A minibinder against a bacterial RNHCP domain-containing protein

The surface that the binder covered on this bacterial RNHCP domain-containing protein was assembled from several strands, a short helical stretch and the neighbouring loops. It offered a mixture of aliphatic, aromatic, polar and acidic side chains. The binder was a helical miniprotein of 92 residues, and each of its variants was compared with the current lead, the best design up to that point. All structures and binding effects described here were computed, and none was measured.

Target sequence: MLDDMDLESCVICDGPLDGVHQTSCQMCGGKFHQPWTKDSDIPQCGRISSHEEALAIVYVCNDCFEGRRP

Starting binder sequence: SLELEILKAKLKFSKANLRQDLGKLRLFFEKGEIEAVELLDSLINIQIGIAHRAVAKFEKETDPEFQRLLKEISELIAEHEDIMREVKRANN

Structure prediction before any mutation:
């Protein structure tokens, strides 16, 4: 059985990350699916928004977007 | 000052995000994924605008780390312009 140490998983759906259709949540640091195109089989597991206070486009996973993370 | 240290931390974050998005921009340009290129270009322009506004208040700041961050971000902005110039040529 292969070791899991080279596999990264989406913090929202636990599905595999491919290194391309993903980004990191600014709130929790977790990686989540971001397809970047409309025709991908990859789910959209977060939100993209502009945020002046963060000085960035903010990538926020669905759990953090709901505002309930400690 | 505390305000400057907070800004420097935010600029490090902004720089890292910009670098990653430029990498994605190049990747999708090479793949011919025009919709992804357009989305990333718009996000990068928004991010650059936010960074410019935030640093405007500190134009006389001499802190070496702050100045280094500004230089590094400026280099990434120039890289973005170069990539989009290539995109325009390829779409002719």
């Amino acid at each position: 059985m292969l070791d899991d140490m080279d596999l990264e998983s989406c913090v929202i759906c636990d599905g595999p990350l491919d290194g391309v259709h993903q980004t990191s949540c600014q709130m929790c640091g977790g990686k989540f699916h971001q397809p970047w195109t409309k025709d991908s089989d990859i789910p959209q597991c977060g939100r993209i928004s502009s945020h002046e206070e963060a000085l960035a486009i903010v990538y926020v996973c669905n759990d953090c977007f709901e505002g309930r993370r400690p | 000052s505390l305000e400057l240290e907070i800004l420097k931390a935010k600029l490090k974050f902004s720089k890292a995000n910009l670098r990653q998005d430029l990498g994605k921009l190049r990747l999708f340009f090479e793949k011919g994924e025009i919709e992804a290129v357009e989305l990333l270009d718009s996000l990068i322009n928004i991010q650059i605008g936010i960074a410019h506004r935030a640093v405007a208040k500190f134009e006389k700041e001499t802190d070496p780390e702050f100045q280094r961050l500004l230089k590094e971000i400026s280099e990434l902005i120039a890289e973005h312009e170069d990539i989009m110039r290539e995109v325009k040529r390829a779409n002719n």

The first design made the replacement L40D in the binder's second helix, and predicted affinity decreased. Neither the starting binder nor this variant could be placed reliably on the target, so no contacts were available to explain the difference. The starting sequence remained the current lead.

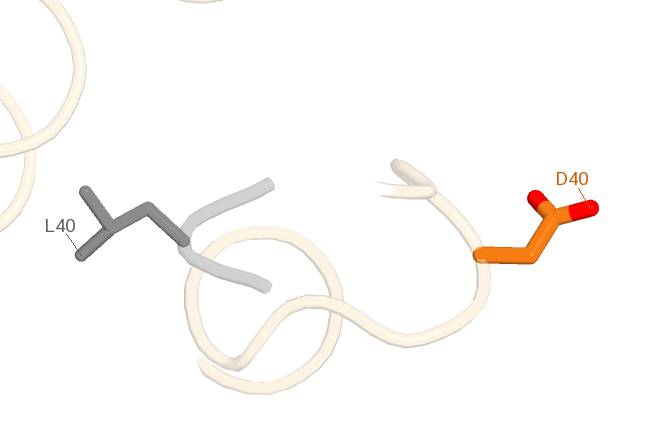
L40D with the old binder laid onto the new pose, the old side chain in gray and the new one in orange; target residues, otherwise blue, are too distant to be drawn. Here and below, any dashes link polar atoms that lie close in one sampled model; the description keeps to bonds found in a majority of the models.

With L40M at the same position, predicted affinity increased greatly. The binder now had a well-defined placement, in which M40 rested against W36 in a target loop. Methionine is unbranched and flexible, and its sulfur interacts favorably with aromatic rings, so it may have fitted the tryptophan in a way that neither branched leucine nor charged aspartate could. This design became the current lead.

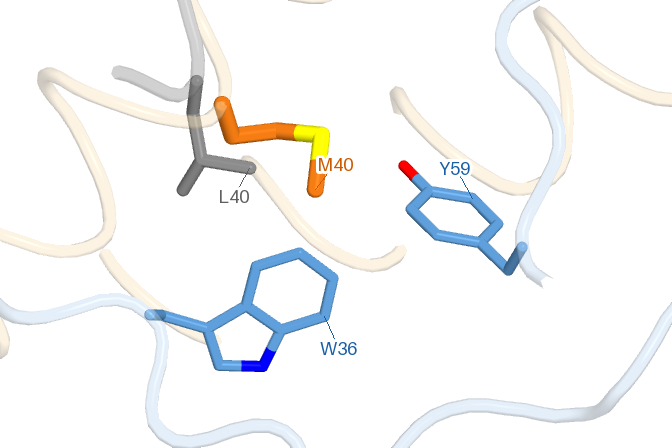
L40M shown with target residues W36 and Y59.

A36T, also in the second helix, brought a large decrease in predicted affinity. Both alanine and threonine lay against target W36, but the neighbouring binder residue E35 lost its contact with target T37. The larger, beta-branched threonine probably crowded a close approach to this loop, and it is also less suited to a helix. Alanine was retained.

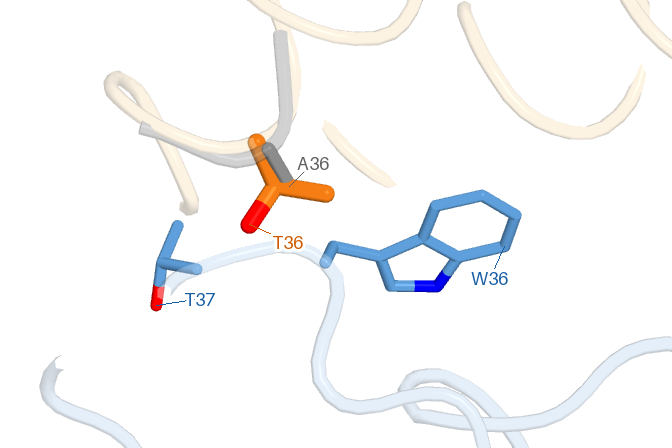
A36T beside target residues W36 and T37.

Predicted affinity increased when L7M in the first helix was combined with L39M in the second. Binder residue 7 only grazed target L55, and residue 39 leaned on target W36, both before and after the change. A more adaptable side chain beside the tryptophan may have helped, but the contacts did not show why the pair was favored or which replacement mattered. Both joined M40 in the current lead.

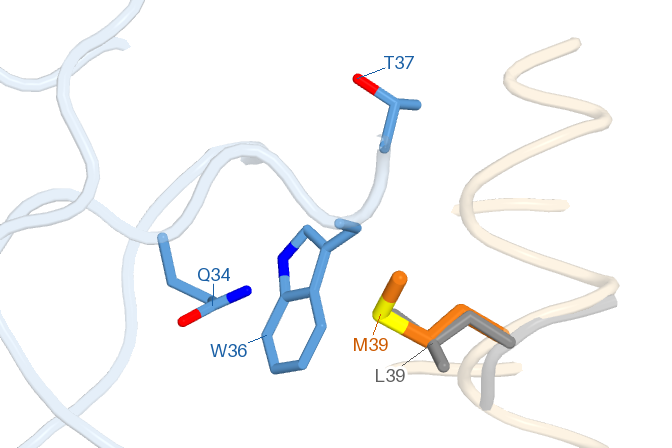
L39M with target residues Q34, W36 and T37.

The next design paired D21N in the first helix with M39F, and predicted affinity decreased sharply. In the current lead, D21 lay against target Y59 and formed a hydrogen bond to it, while M39 touched target W36. The variant had no dependable placement. A rigid phenyl ring might have been hard to accommodate beside the tryptophan, although this design alone could not separate the two replacements. It was set aside.

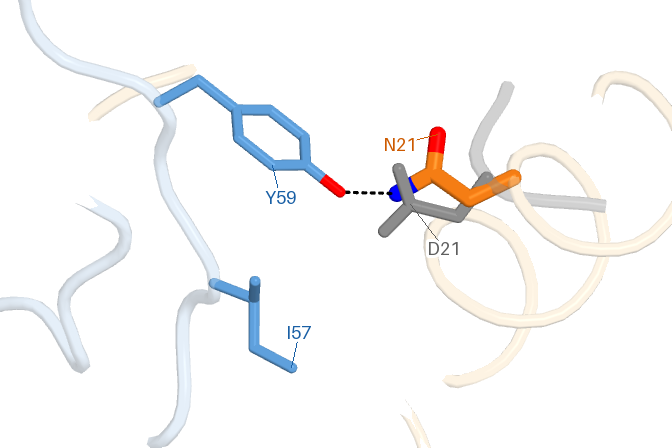
D21N with target residues I57 and Y59.

E33D, in the binder loop between the first two helices, together with I50L in the second helix, decreased predicted affinity. E33 had rested on target V20, whereas the shorter aspartate only brushed target H21 and T37. Binder A36 also lost contact with target W36. Leucine at position 50 kept the isoleucine's contacts with target E52 and L55 and added A56. The losses suggested a looser fit against the target loops, though neither replacement was tested alone, and neither was kept.

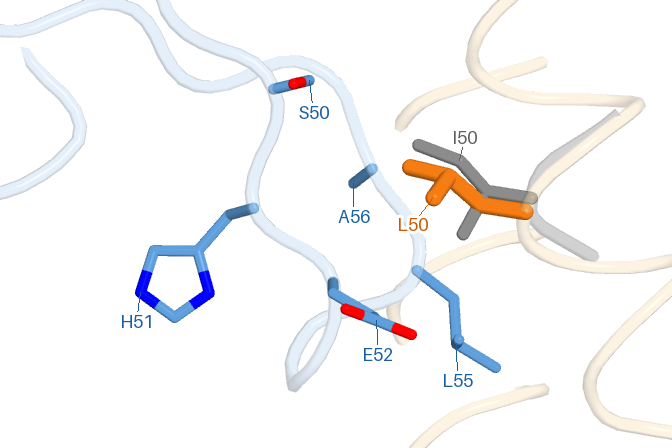
I50L among target residues S50, H51, E52, L55 and A56.

A large decrease in predicted affinity followed R53Y in the second helix. The arginine had formed a salt bridge with E52 in the target's short helix, and with tyrosine the binder could no longer be positioned with confidence. Tyrosine has neither the positive charge nor the flexible reach of arginine, so the charge pair was probably an important anchor. R53 stayed.

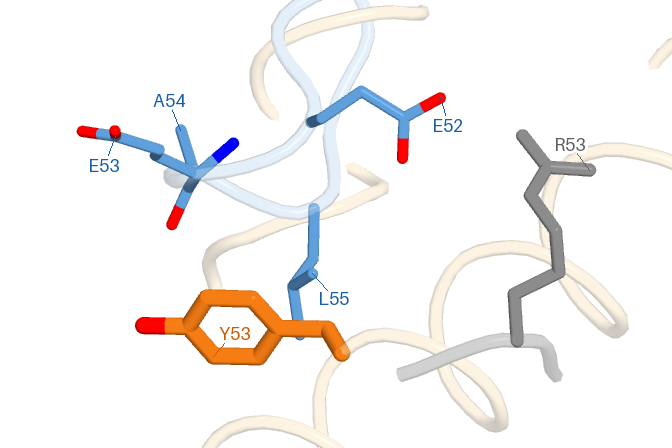
R53Y, with the variant laid onto the earlier design's pose, near target residues E52, E53, A54 and L55.

When K24F in the first helix was made along with M39L, predicted affinity decreased. The phenylalanine preserved the lysine's contact with target W36 and also reached target T23, while the restored leucine at position 39 still met W36. No lost contact accounted for the result, which could have reflected removal of the lysine, removal of the methionine or both. The current lead was unchanged.

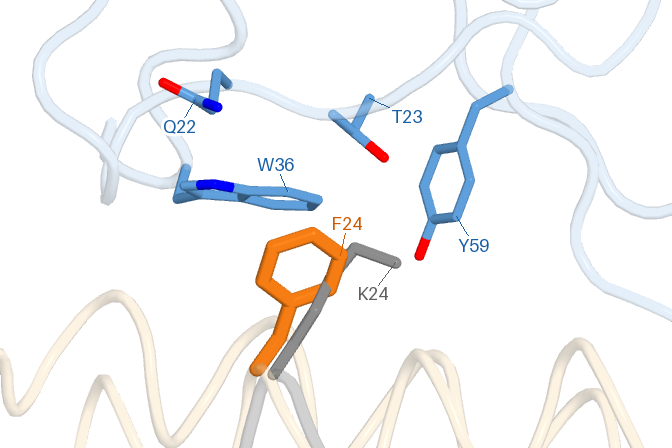
K24F with target residues Q22, T23, W36 and Y59.

K24M on its own also decreased predicted affinity. Methionine lay against target W36, as lysine had, and additionally touched target Y59. Both hydrophobic residues tried here had thus gained a contact without yielding a better design. Lysine may have suited the site because its carbon chain could cover the ring while its charged tip remained available to water or polar groups. It was retained.

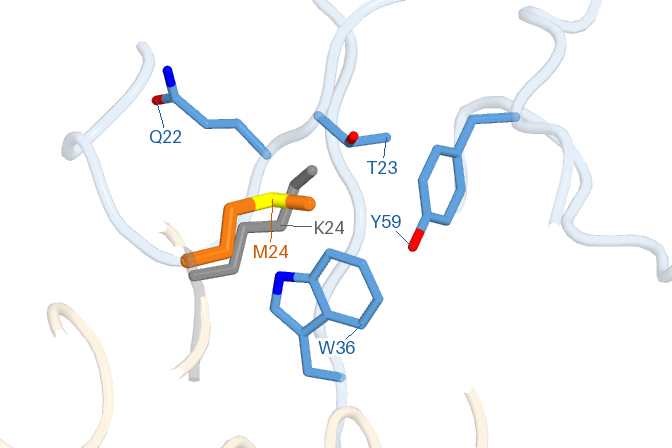
K24M with target residues Q22, T23, W36 and Y59.

The combination of I50N and A54Y in the second helix led to a decrease in predicted affinity. Asparagine exchanged the isoleucine's packing against target E52 and L55 for a hydrogen bond to target S50. Tyrosine touched both E52 and L55, where alanine had touched only L55. The new hydrogen bond may have been poor compensation for lost nonpolar cover, or the tyrosine may have been too bulky. Neither replacement was carried forward.

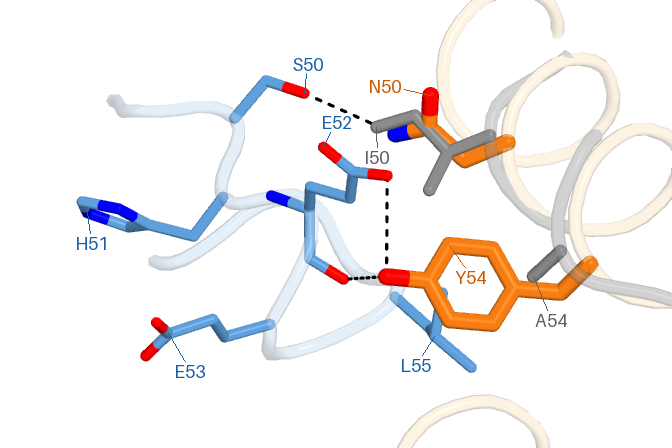
I50N and A54Y with target residues S50, H51, E52, E53 and L55.

A36T was then combined with L43R, also in the second helix, and predicted affinity decreased greatly. In the current lead, A36 sat against target W36, and L43 against the target strand residues I48 and I57. No reliable binding arrangement emerged for the variant. Burying a charge against two isoleucines would be expected to be costly, but A36T had already caused a large decrease by itself, so the arginine's share was uncertain. The pair was dropped.

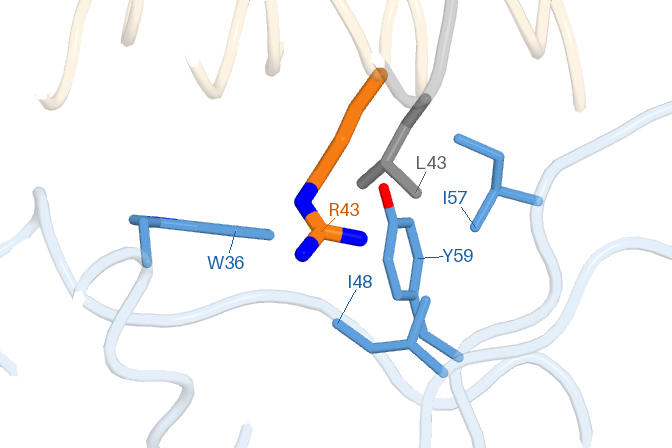
L43R with target residues W36, I48, I57 and Y59.

Made alone, D21N increased predicted affinity. Asparagine kept both the packing and the hydrogen bond that aspartate had made with target Y59, and new contacts appeared elsewhere. Binder K24 formed a hydrogen bond to target T23, while binder Q47 bonded to the backbone of target L55 and settled against I57. A neutral amide is easier to shield from water than a carboxylate, which may have let the helices seat more closely. The result also pointed to M39F as the likely liability in the earlier pairing. N21 became part of the current lead.

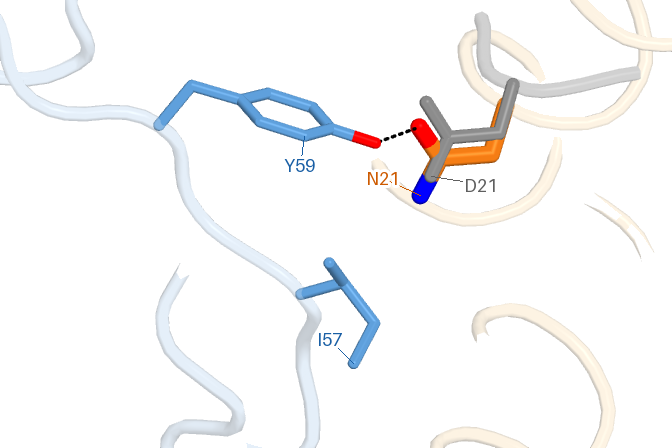
D21N beside target residues I57 and Y59.

Predicted affinity decreased steeply with L11R and L27D, both in the first helix. The two leucines had made only glancing contacts, L11 with target L55 and L27 with target G19. Arginine pressed more fully against L55, while aspartate found no lasting partner. These modest contact changes did not explain so large an effect, though charges at the rim of the interface might have been costly to desolvate or might have unsettled the binder's helix. Both leucines were kept.

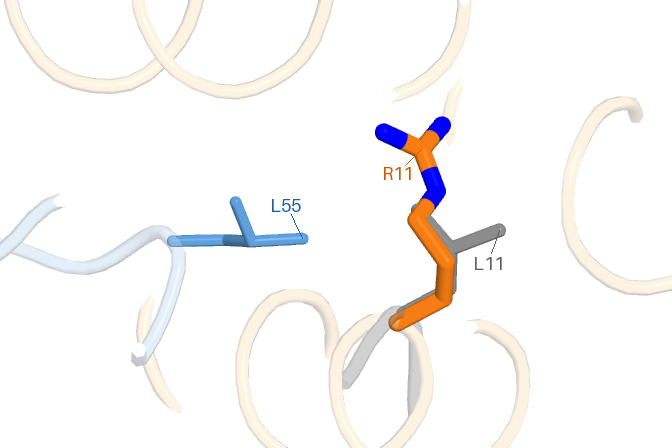
L11R next to target residue L55.

K10I, in the first helix, left predicted affinity essentially unchanged. Lysine had lain along target E53 and L55 and formed a salt bridge with E53. Isoleucine gave up the bridge and touched target A54 and L55, while binder L27 gained a contact with target V20. The added nonpolar packing plausibly balanced the lost charge pair. With no clear gain, the current lead kept K10.

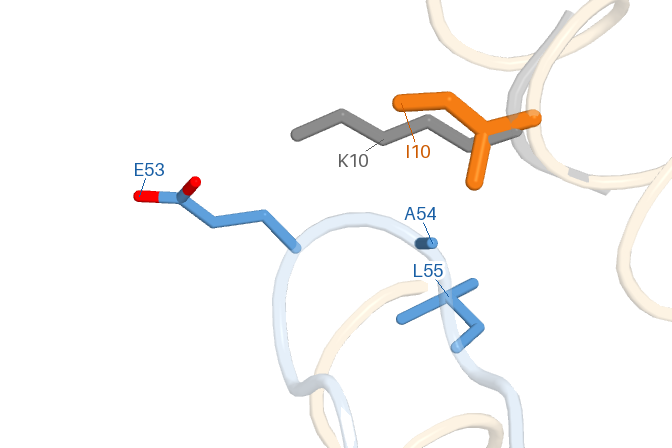
K10I with target residues E53, A54 and L55.

A design carrying F13I and N17L, one turn apart in the first helix, showed decreased predicted affinity. The phenylalanine had spanned target Q26, A54, A56 and V58, whereas isoleucine scarcely reached A54. Leucine maintained the asparagine's contact with target A56 but could not reproduce its hydrogen bond to the backbone of I57. Binder Q47 also lost its bond to target L55 and its contact with I57, although binder L11 gained packing against L55. Either replacement could have loosened the fit along this strand, and both were rejected.

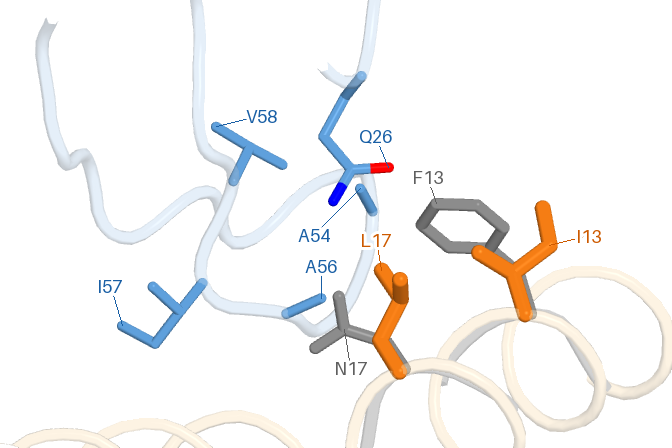
N17L and F13I with target residues Q26, A54, A56, I57 and V58.

Q47N, in the second helix, decreased predicted affinity. Asparagine still formed the hydrogen bond to the backbone of target L55 and still touched I57, but the glutamine's contact with target A56 was gone. The extra methylene of glutamine apparently let it make the bond while lying more fully along the strand. Q47 remained in place.

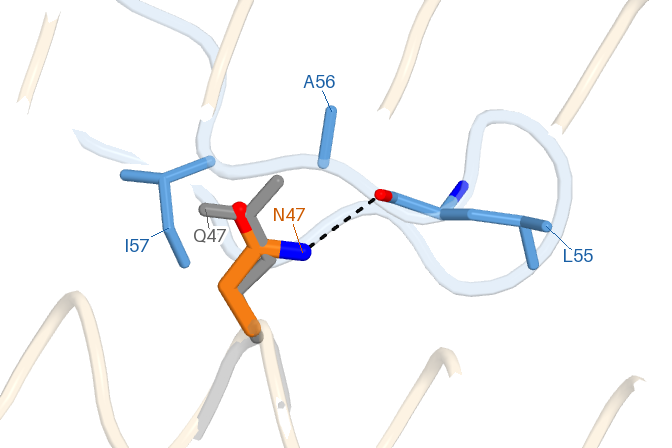
Q47N alongside target residues L55, A56 and I57.

With S14L in the first helix, predicted affinity decreased. Serine had both touched target L55 and bonded to its backbone, and leucine kept only the packing. Nearby, binder F13 lost contact with target Q26 and A54, and binder K10 traded its packing against target E53 for a hydrogen bond to that residue's backbone. Besides removing a hydroxyl, the larger side chain probably displaced its neighbours. Serine was retained.

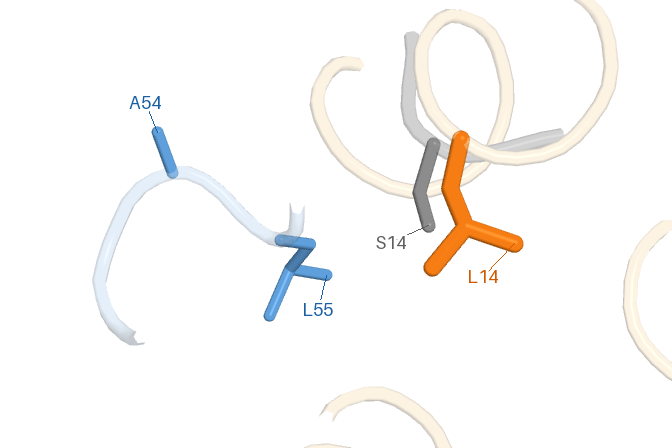
S14L with target residues A54 and L55.

The best design overall carried L7M, D21N, L39M and L40M. Its predicted affinity was far higher than that of the starting binder, and its interface was modelled with confidence.

Final binder sequence: SLELEIMKAKLKFSKANLRQNLGKLRLFFEKGEIEAVEMMDSLINIQIGIAHRAVAKFEKETDPEFQRLLKEISELIAEHEDIMREVKRANN

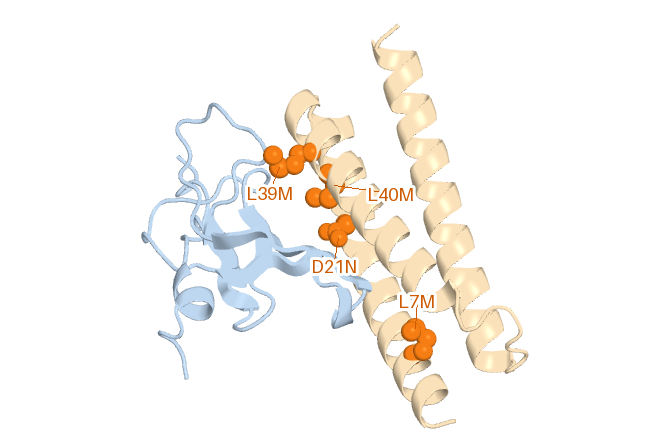
The whole final complex, with the target in pale blue, the binder in pale orange and the side chains that differ from the start as orange spheres.

Taken together, the predictions favored a binder that surrounded target W36 with well-fitted nonpolar groups. Methionine at binder position 40 had the clearest support, accompanied by a small alanine at 36, methionine at 39 and phenylalanine at 28, the last of which was never varied. Beside this cluster, lysine was preferred at binder position 24, where it covered W36 and bonded to target T23, and neutral asparagine was preferred at 21, facing target Y59.

Along the target strand from L55 to V58, the predictions favored polar side chains of suitable length to bond with the backbone: binder S14, N17 and Q47. These were flanked by the aromatic F13 and the aliphatic L43, I46, I50 and A54, whose roles were inferred from contacts or paired replacements only. At the target's acidic helix, arginine at binder position 53 was strongly preferred to tyrosine, whereas the salt bridge from position 10 could be exchanged for packing. The computed results argued against added bulk at binder positions 14 and 36, aspartate at 40, hydrophobic replacements at 24 and a shorter amide at 47. Less directly, they argued against phenylalanine at 39 and against charges in place of the leucines at 11, 27 and 43.